Target, a DUF2922 domain-containing protein from Methylobacterium tardum: MAYKITFRKGKRVSATKLWPCDLEAAIAHARAQLPLQRDQSGATSVSVTCERTGDVVFTCTEQPESLGV

Starting nanobody: QVQLVESGGGSVQAGGSLRLSCAASGTGFRITSMGWFRQAPGKEREGVAALDTDDGNTYYADSVKGRFTVSLDNAKNTVYLQMNSLKPEDTALYYCAAMARRLGSSSDDDDPTYWGQGTQVTVSA

Modelled complex:
Amino acid sequence: MAYKITFRKGKRVSATKLWPCDLEAAIAHARAQLPLQRDQSGATSVSVTCERTGDVVFTCTEQPESLGV
Amino acid sequence: QVQLVESGGGSVQAGGSLRLSCAASGTGFRITSMGWFRQAPGKEREGVAALDTDDGNTYYADSVKGRFTVSLDNAKNTVYLQMNSLKPEDTALYYCAAMARRLGSSSDDDDPTYWGQGTQVTVSA
């Protein structure tokens, strides 16, 4: 089973990863990587897609603890 | 465009070692992750190992942890899979896969997945 992890700045894709792991591990990697992608590419969100079906199975927008939103 | 060329497969006795290579070639792209998959006859394809090229983090399937190591040579755009302590159960067709971003891209679409042709690994008892 593989998942695509897609980072976006708004609607624009900034990076995509292929992660050959279970869903829980893919989500954990997506969350851990988002701060780096924000710093490198300005990413504001991440999604996890089942590579086989194309279904989006997880989405997270930047700043789980909002400071000044 | 991106082309992936795999090498290093072969036959080995149980307990032996092999090193697979996957070289990415082409211009106008940046590799964002690389991974290894395998498929044994009559089974579904499974993920083996992956490396995130942005932070160097790695993933290994439980069945290969401690025996397989994925590594990257940035200068050559080549990922390796070092397979030690091989078992007959590791017999499979091994595929390299990569995600690559076209330089200067501003697309809303996900990057395409690139696959190698596969290299056979056979482990005899």
């Amino acid at each position: 089973m593989a998942y695509k992890i897609t980072f976006r700045k708004g609607k624009r894709v900034s990076a995509t990863k292929l992660w050959p792991c279970d869903l829980e591990a893919a989500i954990a990697h997506a969350r851990a990587q988002l701060p780096l992608q924000r710093d490198q590419s300005g990413a504001t969100s991440v999604s996890v897609t089942c590579e086989r079906t194309g279904d989006v199975v997880f989405t997270c927008t930047e700043q789980p603890e909002s400071l000044g939103v | 465009q991106v082309q992936l060329v795999e090498s290093g497969g072969g036959s080995v006795q149980a307990g032996g070692s092999l090193r697979l290579s996957c070289a990415a070639s082409g211009t106008g792209f940046r590799i964002t992750s690389m991974g290894w998959f395998r498929q044994a006859p009559g089974k579904e394809r499974e993920g083996v190992a992956a490396l995130d090229t942005d932070d160097g983090n790695t993933y290994y399937a439980d069945s290969v942890k401690g025996r397989f190591t994925v590594s990257l040579d940035n200068a050559k755009n080549t990922v390796y899979l070092q397979m030690n302590s091989l078992k007959p159960e590791d017999t499979a067709l091994y595929y390299c896969a990569a995600m690559a971003r076209r330089l200067g891209s501003s697309s809303d679409d996900d990057d395409p997945t690139y696959w190698g042709q596969g290299t056979q690994v056979t482990v005899s008892a």

The site spans the target's strand residues from Lys4 to Trp19, nearby loop residues such as Pro20 and Glu51, and a helical face bearing His29, Gln33 and Gln37. Numbering runs sequentially along each chain, without an antibody scheme. All structures and binding outcomes here are computed predictions, not measurements. Each variant mutates the baseline, the best nanobody so far, which is initially the starting sequence.

## Variant 1

Thr32 in CDR1 hydrogen-bonds with target Thr16 and Lys17, while Thr113 in CDR3 grazes target Lys4, Leu18 and Glu51. What follows from aspartate in place of Thr32 and valine in place of Thr113?

Result: Predicted binding is about the same. Asp32 keeps only the backbone bond to Lys17, and Val113 stays peripheral. The lost bond to Thr16 may matter little.

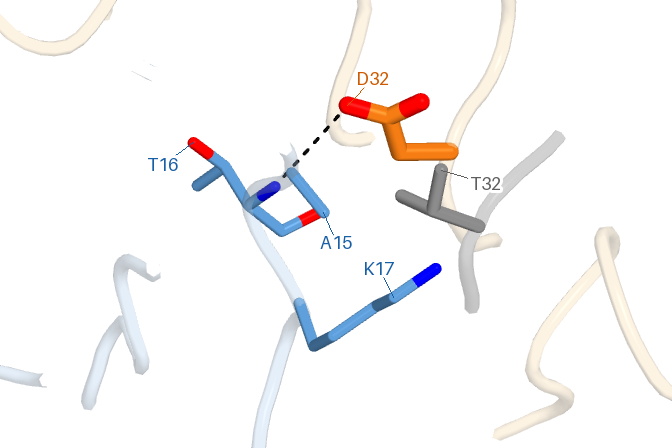
Aspartate replacing Thr32 near target Thr16 and Lys17, with the old side chain gray, the new orange and target residues blue. Throughout, dashed lines are the polar contacts of just the one model drawn; the discussion ignores those that don't recur across predictions.

## Variant 2

In CDR2, Asp52 and Asp54 both form salt bridges with target Lys17 and hydrogen-bond to the target helix. What happens with lysine in place of each?

Result: This variant is expected to be a far weaker binder, and no reliable pose emerges. Two positive charges facing Lys17 probably turn attraction into repulsion.

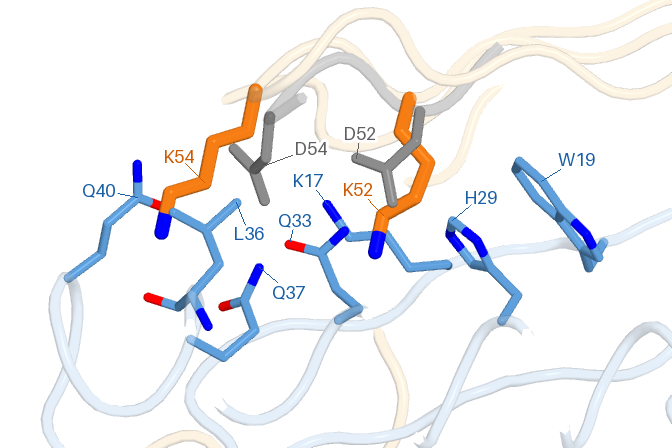
Lysines at 52 and 54, laid onto the baseline pose near target Lys17, His29 and Gln33.

## Variant 3

Also in CDR2, Asp55 hydrogen-bonds to target Gln33, and Tyr59 lies against target Trp19, Pro20 and Cys21. How does the nanobody fare with lysine in place of Asp55 and asparagine in place of Tyr59?

Result: It is predicted to bind more weakly, with no dependable pose. Either the charge reversal or the loss of a broad aromatic surface could be responsible.

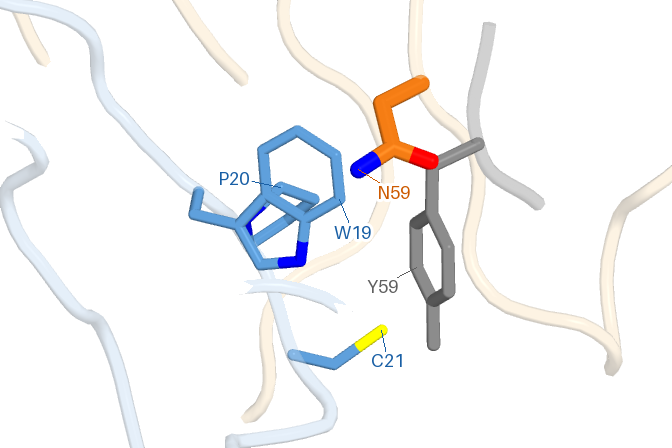
Asparagine replacing Tyr59, with target Trp19, Pro20 and Cys21.

## Variant 4

Ser106 in CDR3 rests against target Arg12. What does glutamate in place of Ser106 do?

Result: Expected binding hardly changes. Glu106 keeps the contact and adds a salt bridge to Arg12, but the cost of stripping water from both charges may cancel the gain.

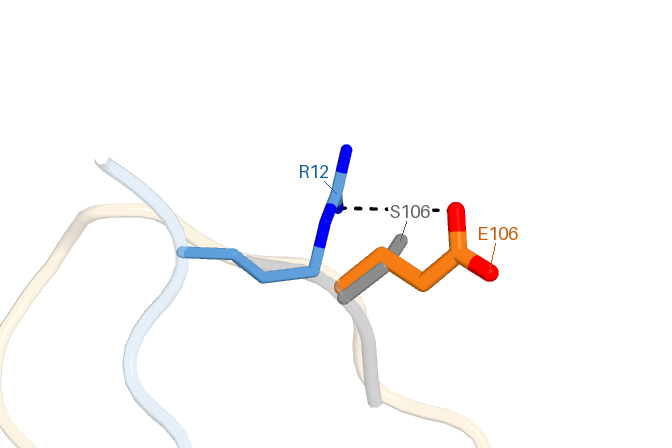
Glutamate replacing Ser106 beside target Arg12.

## Variant 5

Asp54 pairs with target Lys17 and hydrogen-bonds to target Gln37. What about glutamate in place of Asp54, the same charge on a longer side chain?

Result: The variant is predicted to bind about as tightly as the baseline. Glu54 holds no steady target contact, while the binder's Tyr59 gains one with target His29. The bonds from position 54 seem dispensable here.

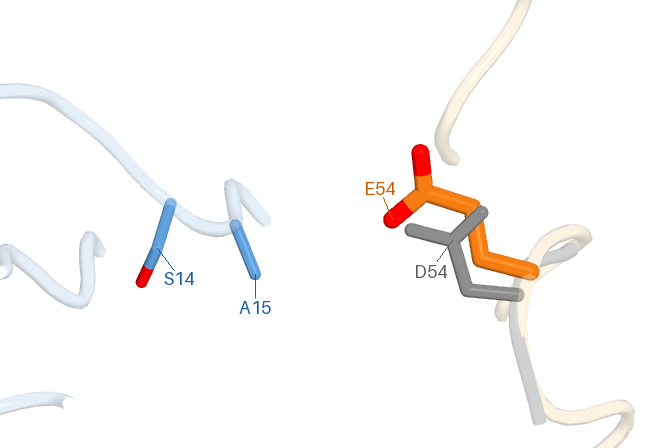
Glutamate replacing Asp54, with the old binder laid onto the new pose and target Ser14 and Ala15 drawn.

## Variant 6

Ser33 in CDR1 touches target Lys17 and hydrogen-bonds to the backbone of target Leu18; Asp108 in CDR3 contacts target Lys11. What comes of aspartate in place of Ser33 and threonine in place of Asp108?

Result: Predicted binding holds level. Asp33 keeps both interactions and also packs against Leu18, and Thr108 still meets Lys11. The replacements appear to do much the same jobs.

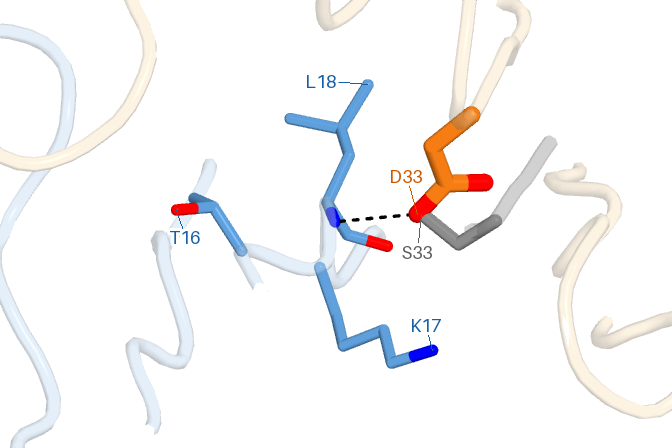
Aspartate replacing Ser33 beside target Thr16, Lys17 and Leu18.

## Variant 7

Ser33 bonds to the backbone of target Leu18, and Ala50 in CDR2 sits against target Trp19 and Pro20. What is the effect of proline in place of both?

Result: A weaker binder is expected, and its pose is uncertain. Proline cannot donate a hydrogen bond and restricts the backbone, so either mutation might distort this surface.

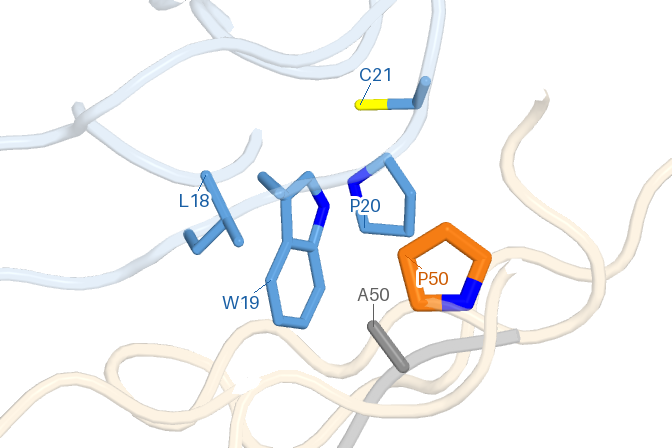
Proline replacing Ala50, laid onto the baseline pose near target Leu18, Trp19 and Pro20.

## Variant 8

Asp108 contacts target Lys11, and Thr113 lightly brushes target Lys4, Leu18 and Glu51. How do proline in place of Asp108 and serine in place of Thr113 perform?

Result: Predicted binding is essentially unchanged. Pro108 only skims target Arg8, Lys11 and Val13, and Ser113 just reaches Glu51. Neither original side chain seems essential.

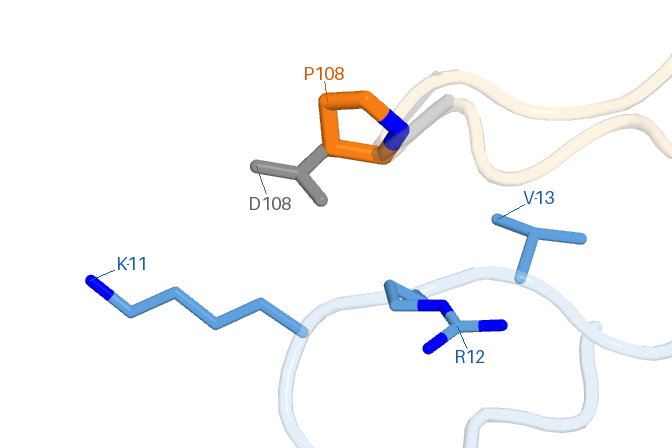
Proline replacing Asp108 near target Lys11, Arg12 and Val13.

## Variant 9

Arg30 in CDR1 scarcely reaches target Ser14, while Asp108 lies against target Lys11. What happens with tyrosine in place of Arg30 and threonine in place of Asp108?

Result: The variant is expected to bind much like the baseline. Tyr30 finds no lasting partner and Thr108 retains Lys11, suggesting that neither original charge contributes much.

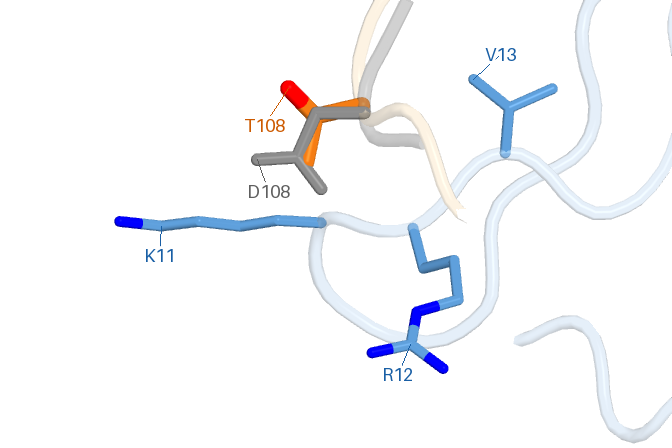
Threonine replacing Asp108 near target Lys11, Arg12 and Val13.

## Variant 10

Thr32 hydrogen-bonds with target Thr16 and Lys17, and Ser106 touches target Arg12. What follows from valine in place of Thr32 and glutamine in place of Ser106?

Result: No clear change in binding is predicted. Val32 loses both bonds and only grazes Thr16, and Gln106 makes slight contact with Arg12. A new hydrogen bond from the binder's Tyr59 to target His29 may compensate.

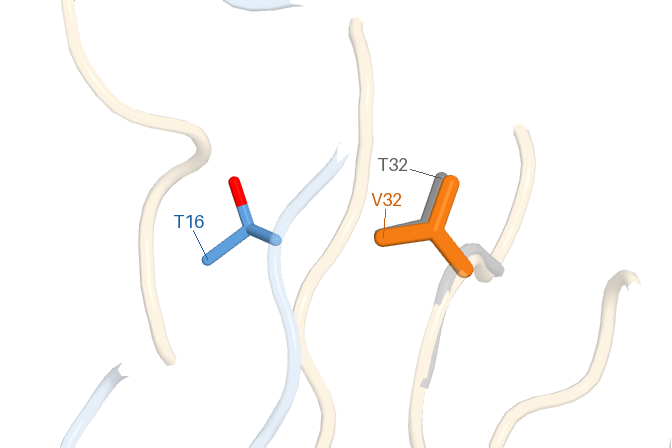
Valine replacing Thr32 near target Thr16, with the old binder laid onto the new pose.

## Variant 11

Met99 in CDR3 stretches across target Lys4, Thr16, Lys17 and Leu18. What does valine in place of Met99 do?

Result: This variant is predicted to bind more tightly and becomes the baseline. Val99 touches just Thr16 and Leu18, while the binder's Ser33 and Ala50 now pack against Leu18 too. A compact, less flexible hydrophobic side chain may let the target strand settle closer.

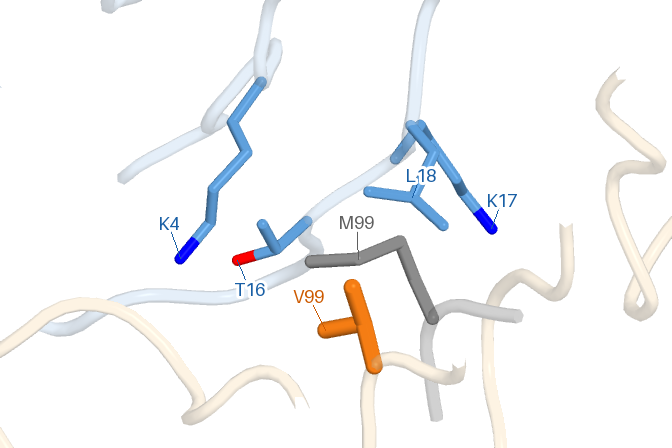
Valine replacing Met99 among target Lys4, Thr16, Lys17 and Leu18.

## Variant 12

With Val99 present, Ser106 makes only glancing contact with target Arg12. How does glutamate in place of Ser106 fare in this setting?

Result: Expected binding stays about level. Glu106 again packs against Arg12 and forms a salt bridge, which evidently adds little alone.

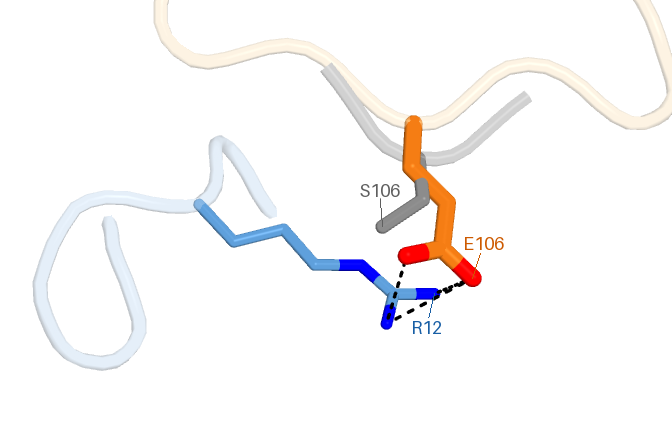
Glutamate replacing Ser106 next to target Arg12.

## Variant 13

Ser106 grazes target Arg12, while Asp110 in CDR3 hydrogen-bonds to target Thr6 and forms a salt bridge with target Arg8. What comes of glutamate in place of Ser106 together with proline in place of Asp110?

Result: The pair is expected to make a stronger binder, and both mutations enter the baseline. Glu106 pairs with Arg12, Pro110 rests on Thr6, and the binder's Asp111 gains a backbone bond to target Thr16. Since Glu106 alone made little difference, proline is the likely contributor, perhaps stiffening the loop in a suitable shape.

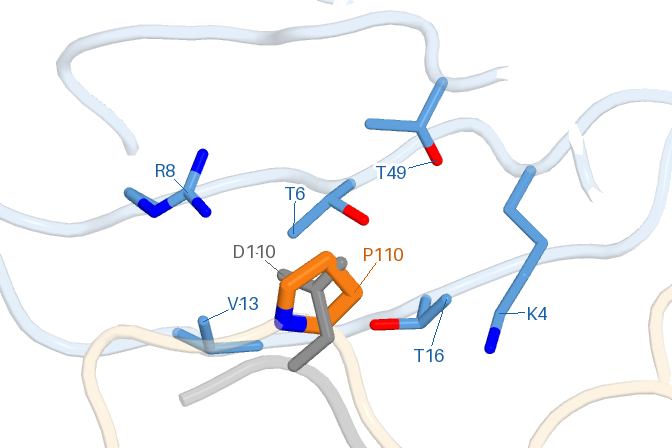
Proline replacing Asp110 near target Thr6, Arg8 and Thr16.

## Variant 14

Thr113 now hydrogen-bonds to target Lys4. What is the effect of valine in place of Thr113?

Result: Predicted binding barely moves. Val113 lacks the hydroxyl but packs against target Lys4, Leu18 and Glu51, apparently an even trade.

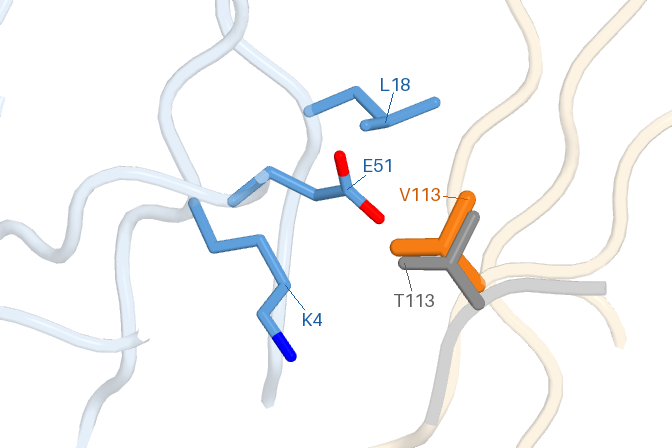
Valine replacing Thr113 among target Lys4, Leu18 and Glu51.

## Variant 15

Asp52 forms a salt bridge with target Lys17, and Thr113 bonds to target Lys4. What happens with glutamine in place of Asp52 and valine in place of Thr113?

Result: The variant is predicted to bind more weakly. Gln52 touches Lys17 and bonds to the backbone of target Leu18, while Val113 packs as it did alone. The binder's Asp54 also loses its salt bridge, so Lys17 has neither acidic partner, a plausible cause.

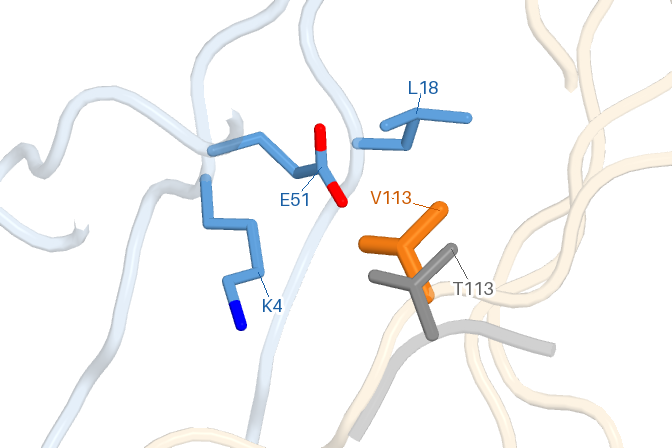
Valine replacing Thr113, with target Lys4, Leu18 and Glu51.

## Variant 16

Asp54 pairs with target Lys17, and Tyr59 covers target Trp19, Pro20 and His29. How do tyrosine in place of Asp54 and isoleucine in place of Tyr59 perform?

Result: A weaker binder is expected. Tyr54 contacts target Gln40 instead of Lys17, and Ile59 keeps Trp19 and Pro20 but misses His29. The lost charge, the smaller packing surface or both may be to blame.

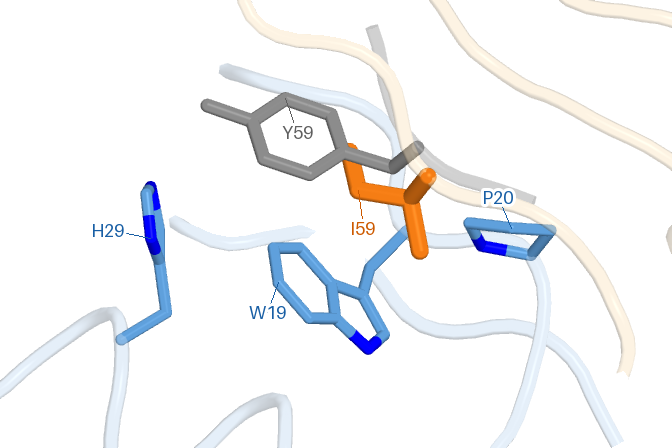
Isoleucine replacing Tyr59 near target Trp19, Pro20 and His29.

## Variant 17

Ser33 packs against target Lys17 and Leu18 and bonds to the latter's backbone; Pro110 rests on target Thr6. What follows from threonine in place of Ser33 and asparagine in place of Pro110?

Result: This variant is predicted to bind far more weakly. Thr33 still touches Leu18 but shifts its hydrogen bond to the backbone of target Thr16. Asn110 leaves Thr6 and only brushes target Arg8 and Val13. The displaced bond and a looser CDR3 could each contribute.

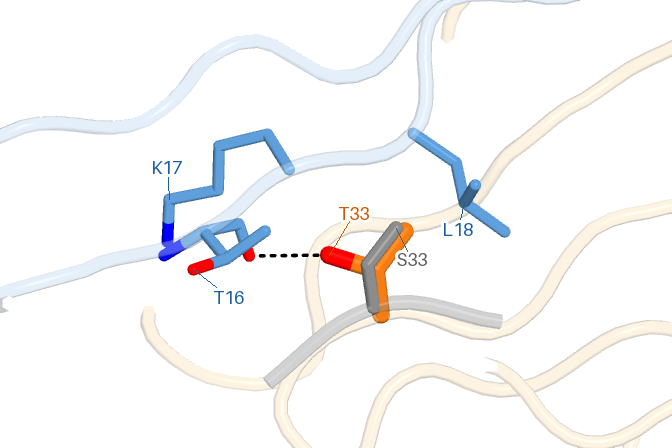
Threonine replacing Ser33 beside target Thr16, Lys17 and Leu18.

## Variant 18

Asp52 pairs with target Lys17, while Asn57 in CDR2 has no stable target contact. What comes of glutamine in place of Asp52 and serine in place of Asn57?

Result: The variant is expected to be a stronger binder and becomes the baseline. Gln52 again bonds to the backbone of target Leu18, and Ser57 grazes target His29. This time the binder's Asp54 keeps its salt bridge to Lys17, and Tyr59 gains a hydrogen bond to target Asp22. The smaller serine may let CDR2 accommodate glutamine, though neither mutation is tested alone.

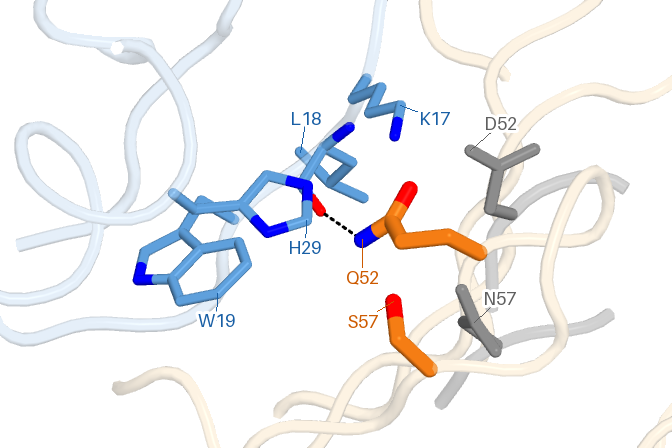
Glutamine replacing Asp52 and serine replacing Asn57 near target Lys17, Leu18 and His29.

## The overall best design

Variant 18 carries Gln52, Ser57, Val99, Glu106 and Pro110. It is predicted to bind far more tightly than the starting nanobody, with moderate confidence in the modelled interface.

Its sequence: QVQLVESGGGSVQAGGSLRLSCAASGTGFRITSMGWFRQAPGKEREGVAALQTDDGSTYYADSVKGRFTVSLDNAKNTVYLQMNSLKPEDTALYYCAAVARRLGSESDDPDPTYWGQGTQVTVSA

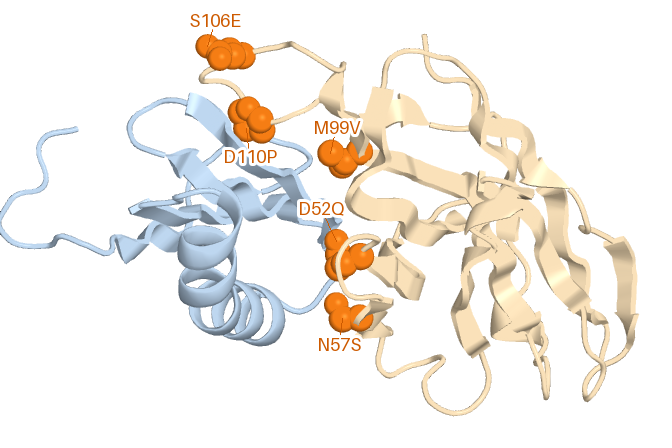
The final complex, with the target pale blue, the binder pale orange and side chains that differ from the start as orange spheres.

## What this target wants

The predictions favor a close fit along the target strand from Val13 to Leu18. Compact, hydrophobic Val99 covers target Thr16 and Leu18, while the binder's Ser33, Gln52, Arg101, Ser107 and Asp111 hydrogen-bond along the strand. Proline is favored at binder position 110, against target Thr6, even at the cost of a salt bridge.

Target Lys17 appears to want an acidic partner at binder position 52 or 54, and glutamine at 52 is favored only in the variant that also has Ser57. The target patch around Trp19 and Pro20 seems to suit aromatic Tyr59, with framework Phe37 packing nearby. Binder positions 30, 32, 106, 108 and 113 tolerate the replacements tried, and a salt bridge to target Arg12 offers little alone.

The predictions argue against lysines in the acidic stretch of CDR2, prolines at 33 and 50, smaller side chains at 59, and threonine at 33 with asparagine at 110. Each warning comes from paired mutations, so the blame on any single position remains uncertain.